Client: The target is a bacterial DUF503 domain-containing protein, and the binder is a 66-residue minibinder.
Target sequence: MLVAICQIEMLIIDSHSLKDKRSVVKSLKERIRQKFNVSIAEVAENDHHSLALLGVAIVSNNKRHLEQIFTKILTFIEQDGRVEIVRQLFELG
Starting binder sequence: SDEYEVTADRDEDEDGDPVYVVRVLRDGKVVQTITVPLDNPDNEKAAKFAARLYREGRLLIRDSER
Every structure and every binding outcome discussed here is computed by a model; none has been measured in the laboratory. The first edit is A50→F. In the starting design, the binder's A50 sits on helix 1 and lies against the target's I5. What does a large aromatic ring do there?

Consultant: The predictions show essentially no change in binding, so the starting design stays the incumbent. F50 still lies against target I5 and also reaches A41 and G55. The extra greasy contact may be offset by the cost of fitting a bulky ring where a small methyl group was, though the contacts alone don't settle it.

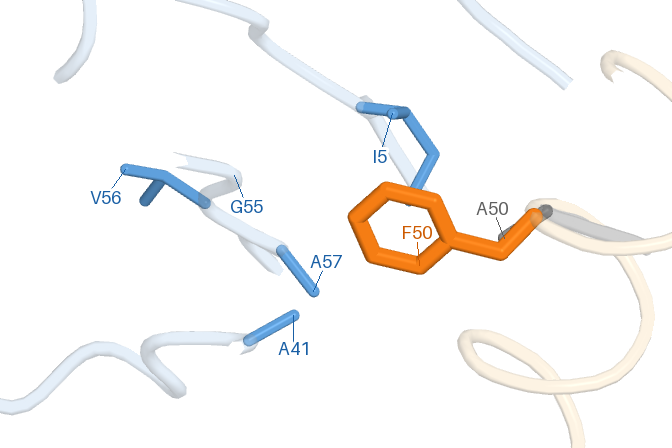
Close-up of the binder edit A50→F, with the old side chain in gray, the new one in orange and target residues including I5, A41 and G55 in blue. Here and below, any dashes link polar atoms that lie close in one sampled model; the text goes by what most predictions agree on, which may be fewer bonds.

Client: Next is Q32→L, on strand 3 of the binder. Q32 rests against target V43 in the incumbent. Leucine is similar in size but has no polar group. How does that mutant fare?

Consultant: It is predicted to weaken binding, and Q32 is kept. The model finds no reliable position for L32, so the contact with V43 can't be counted on. One inference is that this spot, next to a valine but probably near water too, suits a side chain with a polar end better than a wholly greasy one.

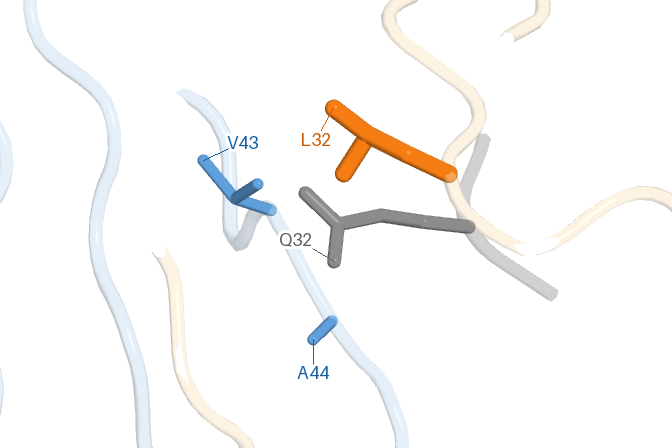
Close-up of the binder edit Q32→L, laid onto the earlier design's pose, with target residues V43 and A44.

Client: Staying on strand 3, consider I34→W. In the incumbent, I34 only grazes target V43. What happens when it becomes the largest aromatic side chain?

Consultant: This edit is predicted to strengthen binding, and W34 joins the incumbent. The new side chain lies across target I5, A41, G55 and V56, a patch of small and greasy residues that the isoleucine didn't reach. Two contacts elsewhere disappear: the hydrogen bond from binder Y54 to target Q7, and the packing of binder L60 on target L89. The broad nonpolar surface of tryptophan probably more than makes up for them.

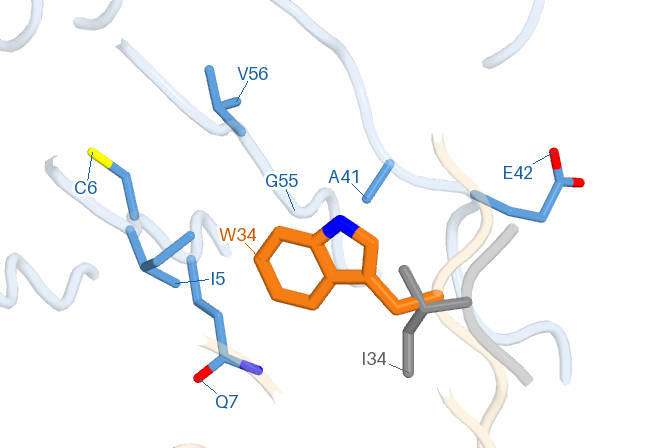
Close-up of the binder edit I34→W, with target residues including I5, A41, G55 and V56.

Client: With W34 in place, the next edit is R62→W, in the binder's C-terminal loop. R62 forms a salt bridge with target E9 and lies against target L53. Is that charge pair worth more than an aromatic ring?

Consultant: No, according to the model: the edit is predicted to strengthen binding by a large margin, and W62 is carried forward. The ring covers target E9, A44, N46, L51, A52 and L53. Binder Y54 regains its hydrogen bond to target Q7 and L60 its packing on L89, while W34 no longer rests on A41. A likely reason is that a large, flat side chain uses this mostly nonpolar surface better than a single charge pair does.

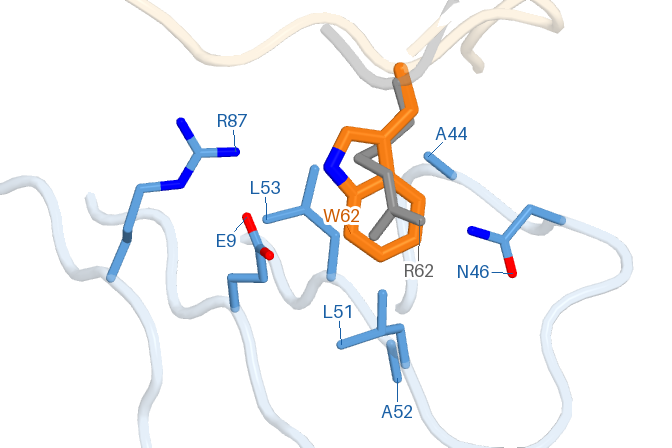
Close-up of the binder edit R62→W, with target residues including E9, A44, N46, L51, A52 and L53.

Client: What about W62→T at that same loop position? The incumbent's W62 spreads over target E9, A44, N46, L51, A52 and L53, and threonine is far smaller.

Consultant: The mutant is predicted to weaken binding greatly, so W62 stays. T62 keeps only the contact with target L53. On the helix, binder D42 also loses its contact with target M1. The simplest inference is size: threonine can't cover the surface that tryptophan does.

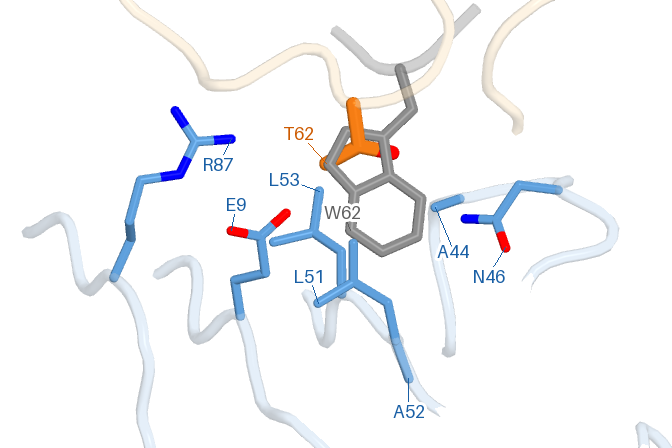
Close-up of the binder edit W62→T, with target residues including E9, A44, N46, L51, A52 and L53.

Client: Now helix 1 and F49→Y. F49 lies against target V3, I5, E91, L92 and G93. Tyrosine keeps the ring and adds a hydroxyl group. Does that help?

Consultant: It doesn't: binding is predicted to weaken by a large margin, and F49 remains. Y49 still touches V3, I5, L92 and G93, and its side chain gains hydrogen bonds to the backbone of L92 and G93. It gives up the packing on E91, although binder R58 now lies against that residue. Placing a polar hydroxyl in a largely greasy spot may cost more than the new hydrogen bonds return.

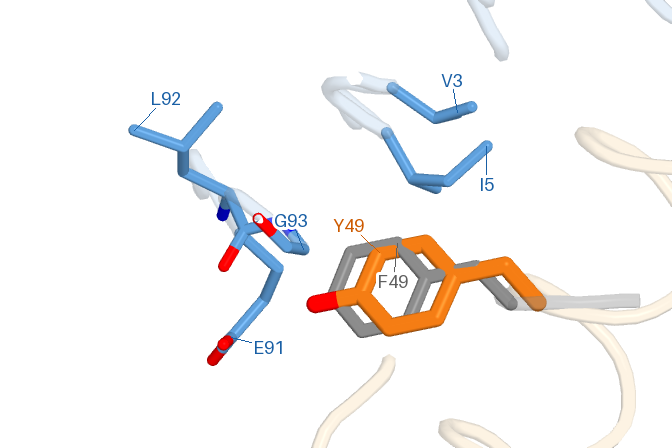
Close-up of the binder edit F49→Y, with target residues V3, I5, E91, L92 and G93.

Client: The next edit is L59→F, in the loop after the helix. L59 rests against target I5 and Q7. Would a larger, aromatic side chain fill that space better?

Consultant: This mutant is predicted to weaken binding greatly, and the incumbent is unchanged. F59 has no dependable placement in the model, so the contacts with I5 and Q7 are no longer assured. The space is perhaps too tight for a ring, which is bulkier than leucine.

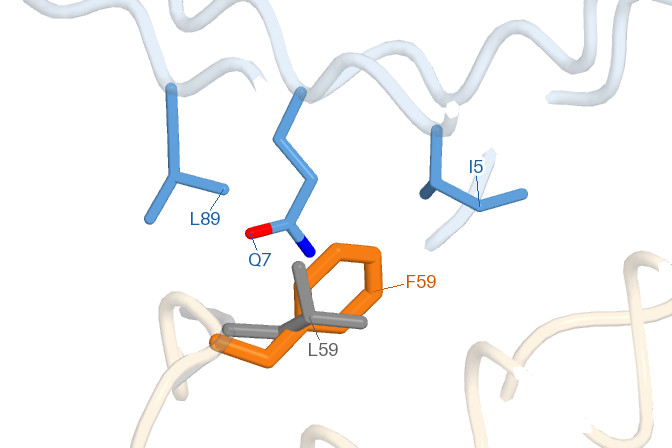
Close-up of the binder edit L59→F, with target residues I5, Q7 and L89.

Client: P37→N comes next, near the end of strand 3. P37 makes only slight contact with target S39. Does it matter what sits there?

Consultant: It seems to matter a good deal, since the mutant is predicted to weaken binding by a wide margin. P37 stays. N37 has no lasting contact with the target, and the losses lie on the helix: binder D42 leaves target M1, and A46 leaves V3. R58 gains packing on E91. Proline stiffens the backbone, so its main role may be to hold the neighboring helix in place rather than to touch the target.

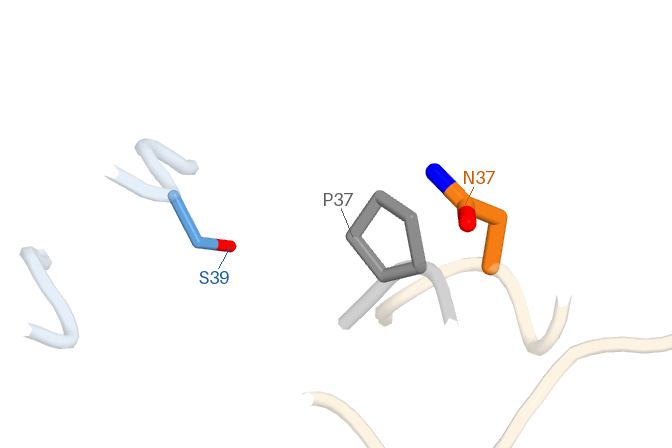
Close-up of the binder edit P37→N, with target residue S39.

Client: Back in the C-terminal loop, W62→Y swaps one aromatic side chain for another. W62 touches target E9, A44, N46, L51, A52 and L53. Can tyrosine stand in for it?

Consultant: Not fully. The edit is predicted to weaken binding, and the tryptophan is retained. Y62 forms a hydrogen bond to target E9 and touches A44, E45, N46, A52 and L53, but not L51. W34 regains A41, while Y54 loses its hydrogen bond to Q7 and L60 its packing on Q7. Tyrosine's smaller nonpolar surface is a plausible cause, with the new hydrogen bond not making up the difference.

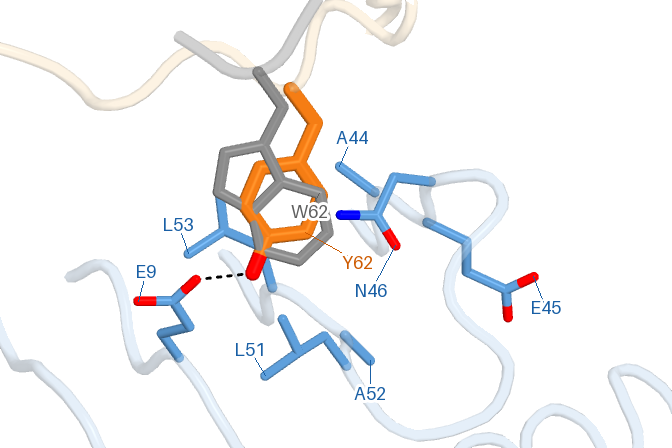
Close-up of the binder edit W62→Y, with target residues including E9, A44, E45, N46, L51, A52 and L53.

Client: D42→M is on helix 1. D42 lies against target M1 and V59, two greasy residues. Wouldn't methionine be the more natural partner?

Consultant: It looks that way, yet the mutant is predicted to weaken binding greatly, and D42 is kept. M42 touches the same M1 and V59, and the one loss is binder A46's packing on target V3. These contacts don't explain so large a drop. The loss of the negative charge may matter, but that is only a guess.

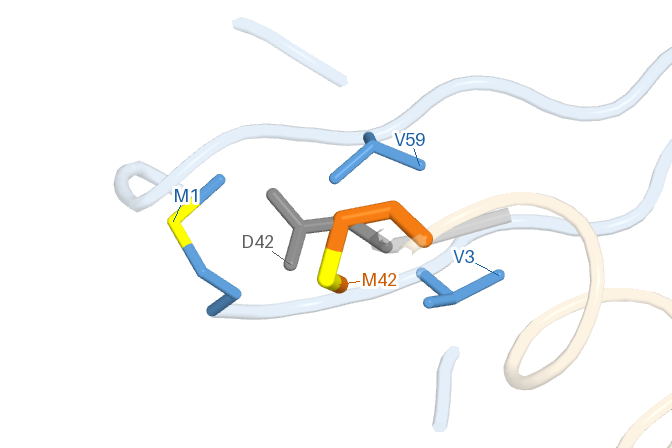
Close-up of the binder edit D42→M, with target residues M1, V3 and V59.

Client: Returning to L59, which rests against target I5 and Q7, the edit is now L59→Q. This one changes polarity more than size. What follows?

Consultant: Binding is again predicted to weaken by a large margin, so the leucine holds its place. The model can't place Q59 with any certainty either. A polar side chain is probably a poor match for I5. Taken with L59→F, this suggests a position that wants a side chain both greasy and no bulkier than leucine.

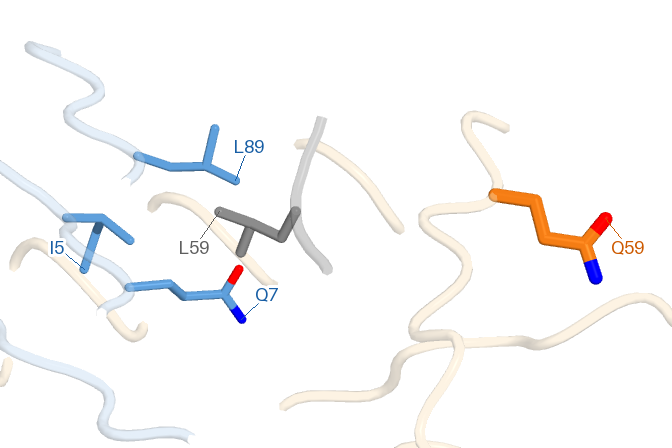
Close-up of the binder edit L59→Q, laid onto the earlier design's pose, with target residues I5, Q7 and L89.

Client: And D42→V, with D42 still next to target M1 and V59? Valine is greasy like methionine but more compact.

Consultant: The prediction is once more a large weakening of binding, and the aspartate remains. V42 touches M1 and V59 just as D42 does. Elsewhere, T33 loses its backbone-to-backbone hydrogen bond with target V43, W34 its packing on V43, and A46 its packing on V3. Why an edit at this position should unsettle strand 3 isn't clear from the contacts, but neither greasy replacement is favored over the aspartate.

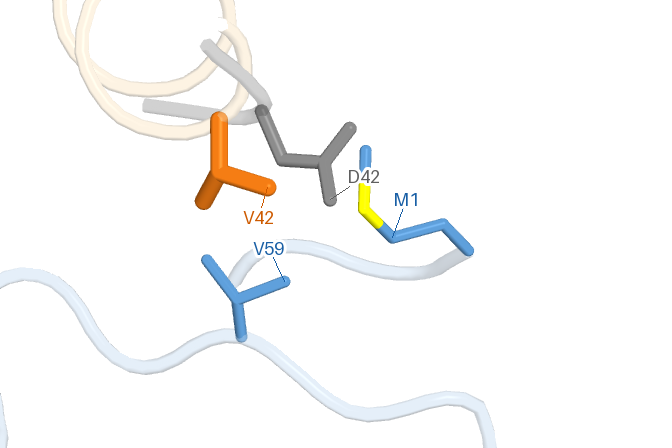
Close-up of the binder edit D42→V, with target residues M1 and V59.

Client: L53→R, further along helix 1, puts a positive charge near target E91. L53 currently lies against I5 and E91. Is a salt bridge a good trade here?

Consultant: The model does form the salt bridge with E91, and R53's side chain also hydrogen-bonds to the backbone of L92. Even so, the mutant is predicted to weaken binding greatly, and L53 stays. N43 gains a hydrogen bond to S39 and R58 packs on E91, but the contact with I5 is gone, as are D42's with M1 and A46's with V3. Greasy contact with I5 is probably worth more here than added charge.

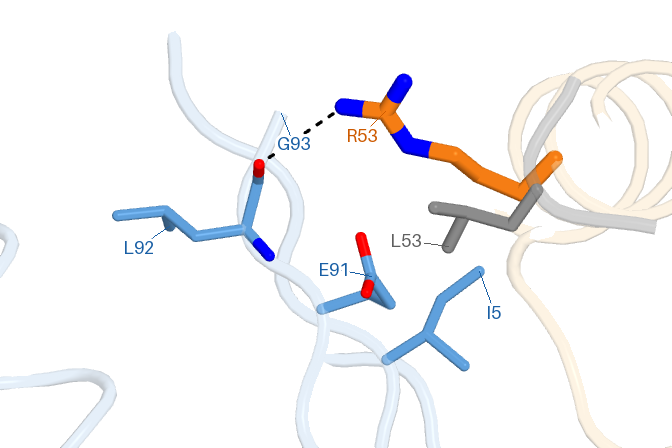
Close-up of the binder edit L53→R, with target residues I5, E91, L92 and G93.

Client: L60→V, in the loop, is a small trim. L60 hydrogen-bonds to target Q7 through its backbone, and its side chain lies against Q7, L53, R87 and L89. How much does the shorter side chain matter?

Consultant: A great deal, by the model's account: binding is predicted to weaken by a large margin, and the leucine is retained. V60 keeps the backbone hydrogen bond, but its side chain loses all that packing. W34 touches A41 and R58 touches E91, while D42 leaves M1, A46 leaves V3 and Y54 loses its bond to Q7. Valine is probably too short to reach the surface that leucine covers.

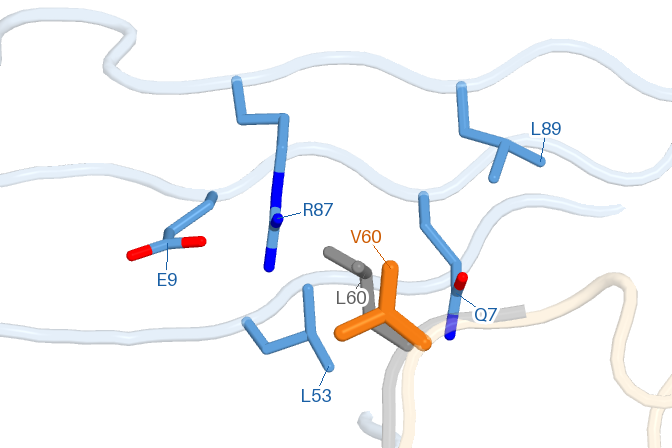
Close-up of the binder edit L60→V, with target residues including Q7, L53, R87 and L89.

Client: Then L60→I, where the side chain keeps its size but branches differently. The starting contacts are the same: Q7 through the backbone, and Q7, L53, R87 and L89 through the side chain.

Consultant: This mutant is also predicted to weaken binding, though the drop is plain rather than large. L60 stays. I60 keeps the backbone hydrogen bond and the packing on Q7, L53 and R87, but not on L89. R58 gains E91, while D42 loses M1 and A46 loses V3. Isoleucine's different shape may be why it misses L89.

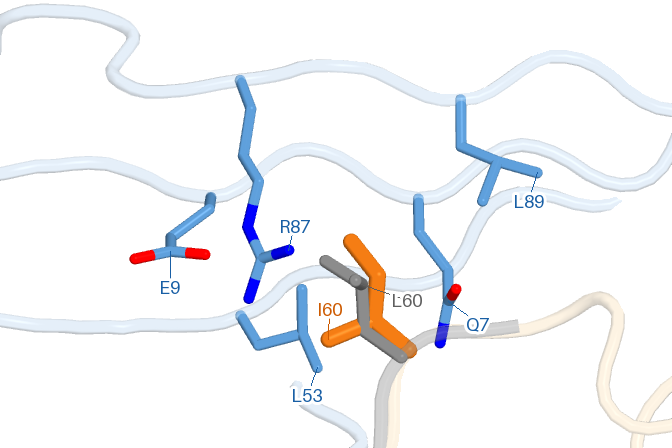
Close-up of the binder edit L60→I, with target residues including Q7, L53, R87 and L89.

Client: Y54→F, on helix 1, removes a single hydroxyl group. Y54 forms a hydrogen bond to target Q7. Does the binder miss it?

Consultant: Apparently so. The edit is predicted to weaken binding greatly, and the tyrosine is kept. F54 can't make that hydrogen bond and has only a faint contact with Q7. R58 moves onto E91, but strand 3 loses Q32's contact with A44, W34's with V43 and T33's backbone hydrogen bond with V43. The missing hydroxyl is a likely part of the cause, though the strand losses may contribute.

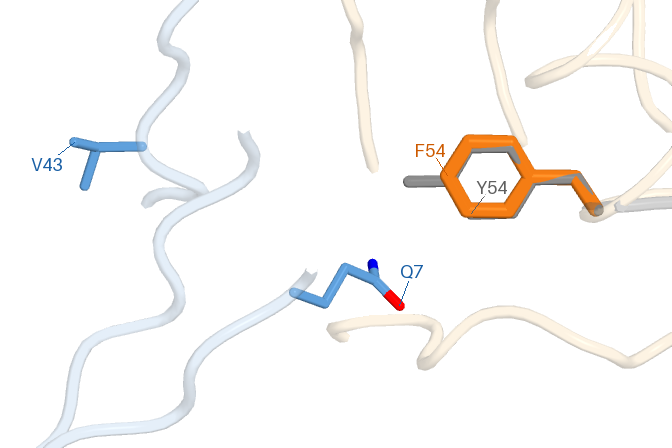
Close-up of the binder edit Y54→F, with target residues Q7 and V43.

Client: Back to strand 3 for Q32→S. In the incumbent, Q32 lies against target A44. Serine is polar too, but much shorter.

Consultant: Binding is predicted to weaken by a wide margin, and Q32 stays. S32 makes only marginal contact with V43 and A44. R58 gains packing on E91, and D42 loses M1. Polarity alone doesn't seem to be enough; serine is probably too short to cover this edge of the target.

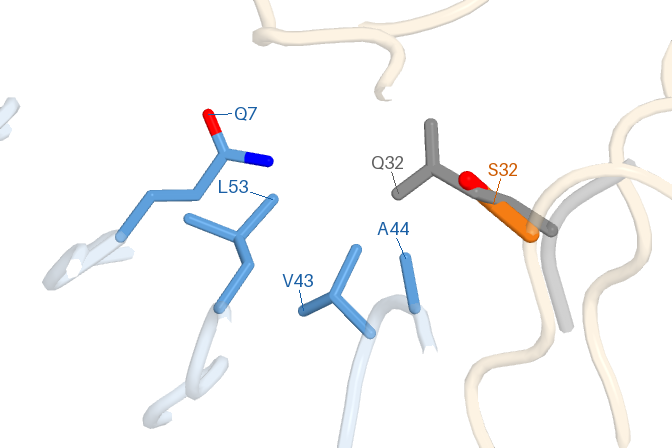
Close-up of the binder edit Q32→S, with target residues including V43 and A44.

Client: Q32→N is a gentler change, since it keeps the amide group and shortens the side chain by one carbon. Is that close enough to the glutamine that lies against A44?

Consultant: The model says no. This mutant, too, is predicted to weaken binding greatly, and glutamine keeps its place. N32 lies against V43 instead of A44, R58 gains E91, and A46 loses V3. The shorter reach may be to blame, but such modest contact changes don't fully explain so large a drop.

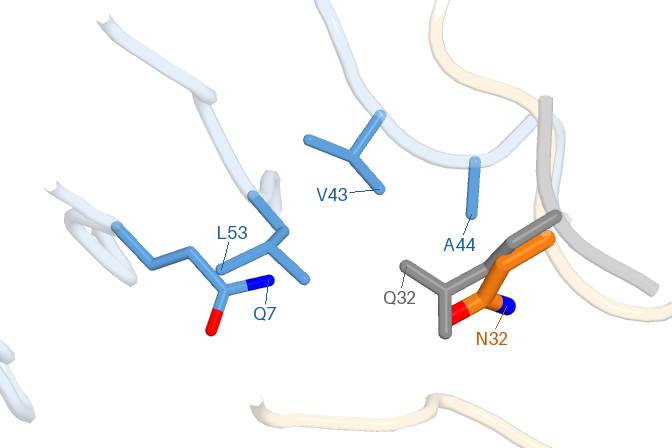
Close-up of the binder edit Q32→N, with target residues including V43 and A44.

Client: V36→I is also on strand 3. V36 has only a light contact with target S39. Can one more carbon make a difference?

Consultant: It is predicted to strengthen binding, and I36 enters the incumbent. The new side chain touches S39 and A57, both lightly. A little more greasy surface near A57 is a reasonable explanation, but contacts this faint account for the gain only in part.

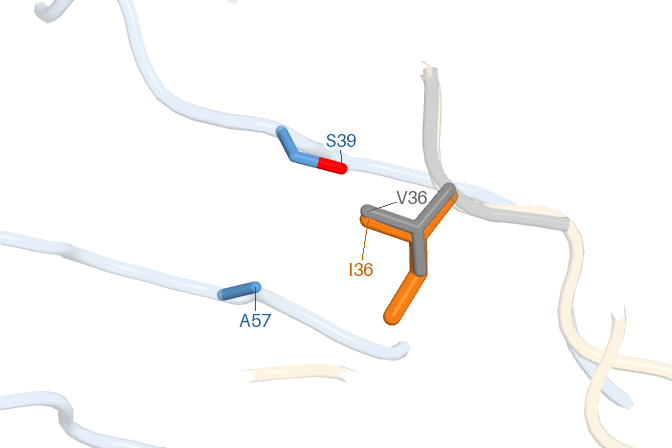
Close-up of the binder edit V36→I, with target residues S39 and A57.

Client: Which design is the best overall, then?

Consultant: It is this last incumbent, the starting design with I34→W, R62→W and V36→I. Its binding is predicted to be far stronger than that of the starting design.
Final binder sequence: SDEYEVTADRDEDEDGDPVYVVRVLRDGKVVQTWTIPLDNPDNEKAAKFAARLYREGRLLIWDSER

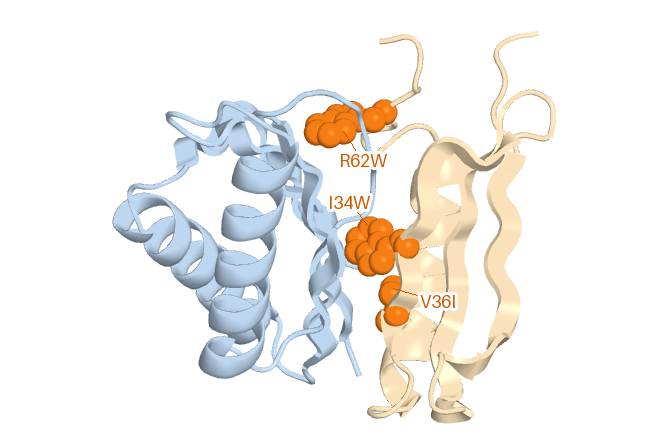
The whole final complex, with the target in pale blue, the binder in pale orange and the side chains that differ from the starting design as orange spheres.

Client: What does this target want from a binder?

Consultant: The predictions favor broad, greasy contact, with a few polar groups in set places. At 62, tryptophan is preferred to arginine, threonine and tyrosine, so that loop position needs a large aromatic side chain over target A44, A52 and L53. At 34, tryptophan is favored over isoleucine, beside target I5, G55 and V56.

Around target I5, the binder needs close-fitting nonpolar side chains: phenylalanine at 49, and leucine at 53 and 59. Leucine is also preferred at 60, where valine and isoleucine both lose packing. Position 50 is more tolerant, as alanine and phenylalanine come out about even in the starting design.

Polar groups matter at particular points. Y54 should keep its hydroxyl near target Q7, and position 32 favors glutamine over leucine, serine and asparagine, which points to both length and polarity. D42 is best left alone, although the contacts don't say why. P37 is worth keeping despite its slight contact, and isoleucine at 36 brings a further predicted gain.

What to avoid is trading greasy contact for a new polar one. Tyrosine at 49 and arginine at 53 both gain hydrogen bonds, and the arginine a salt bridge as well, yet both are predicted to weaken binding greatly. Shortening side chains that already cover the target is also disfavored. Several edits disturb contacts far from their own position, so these lessons describe tendencies in the predictions, not proven causes.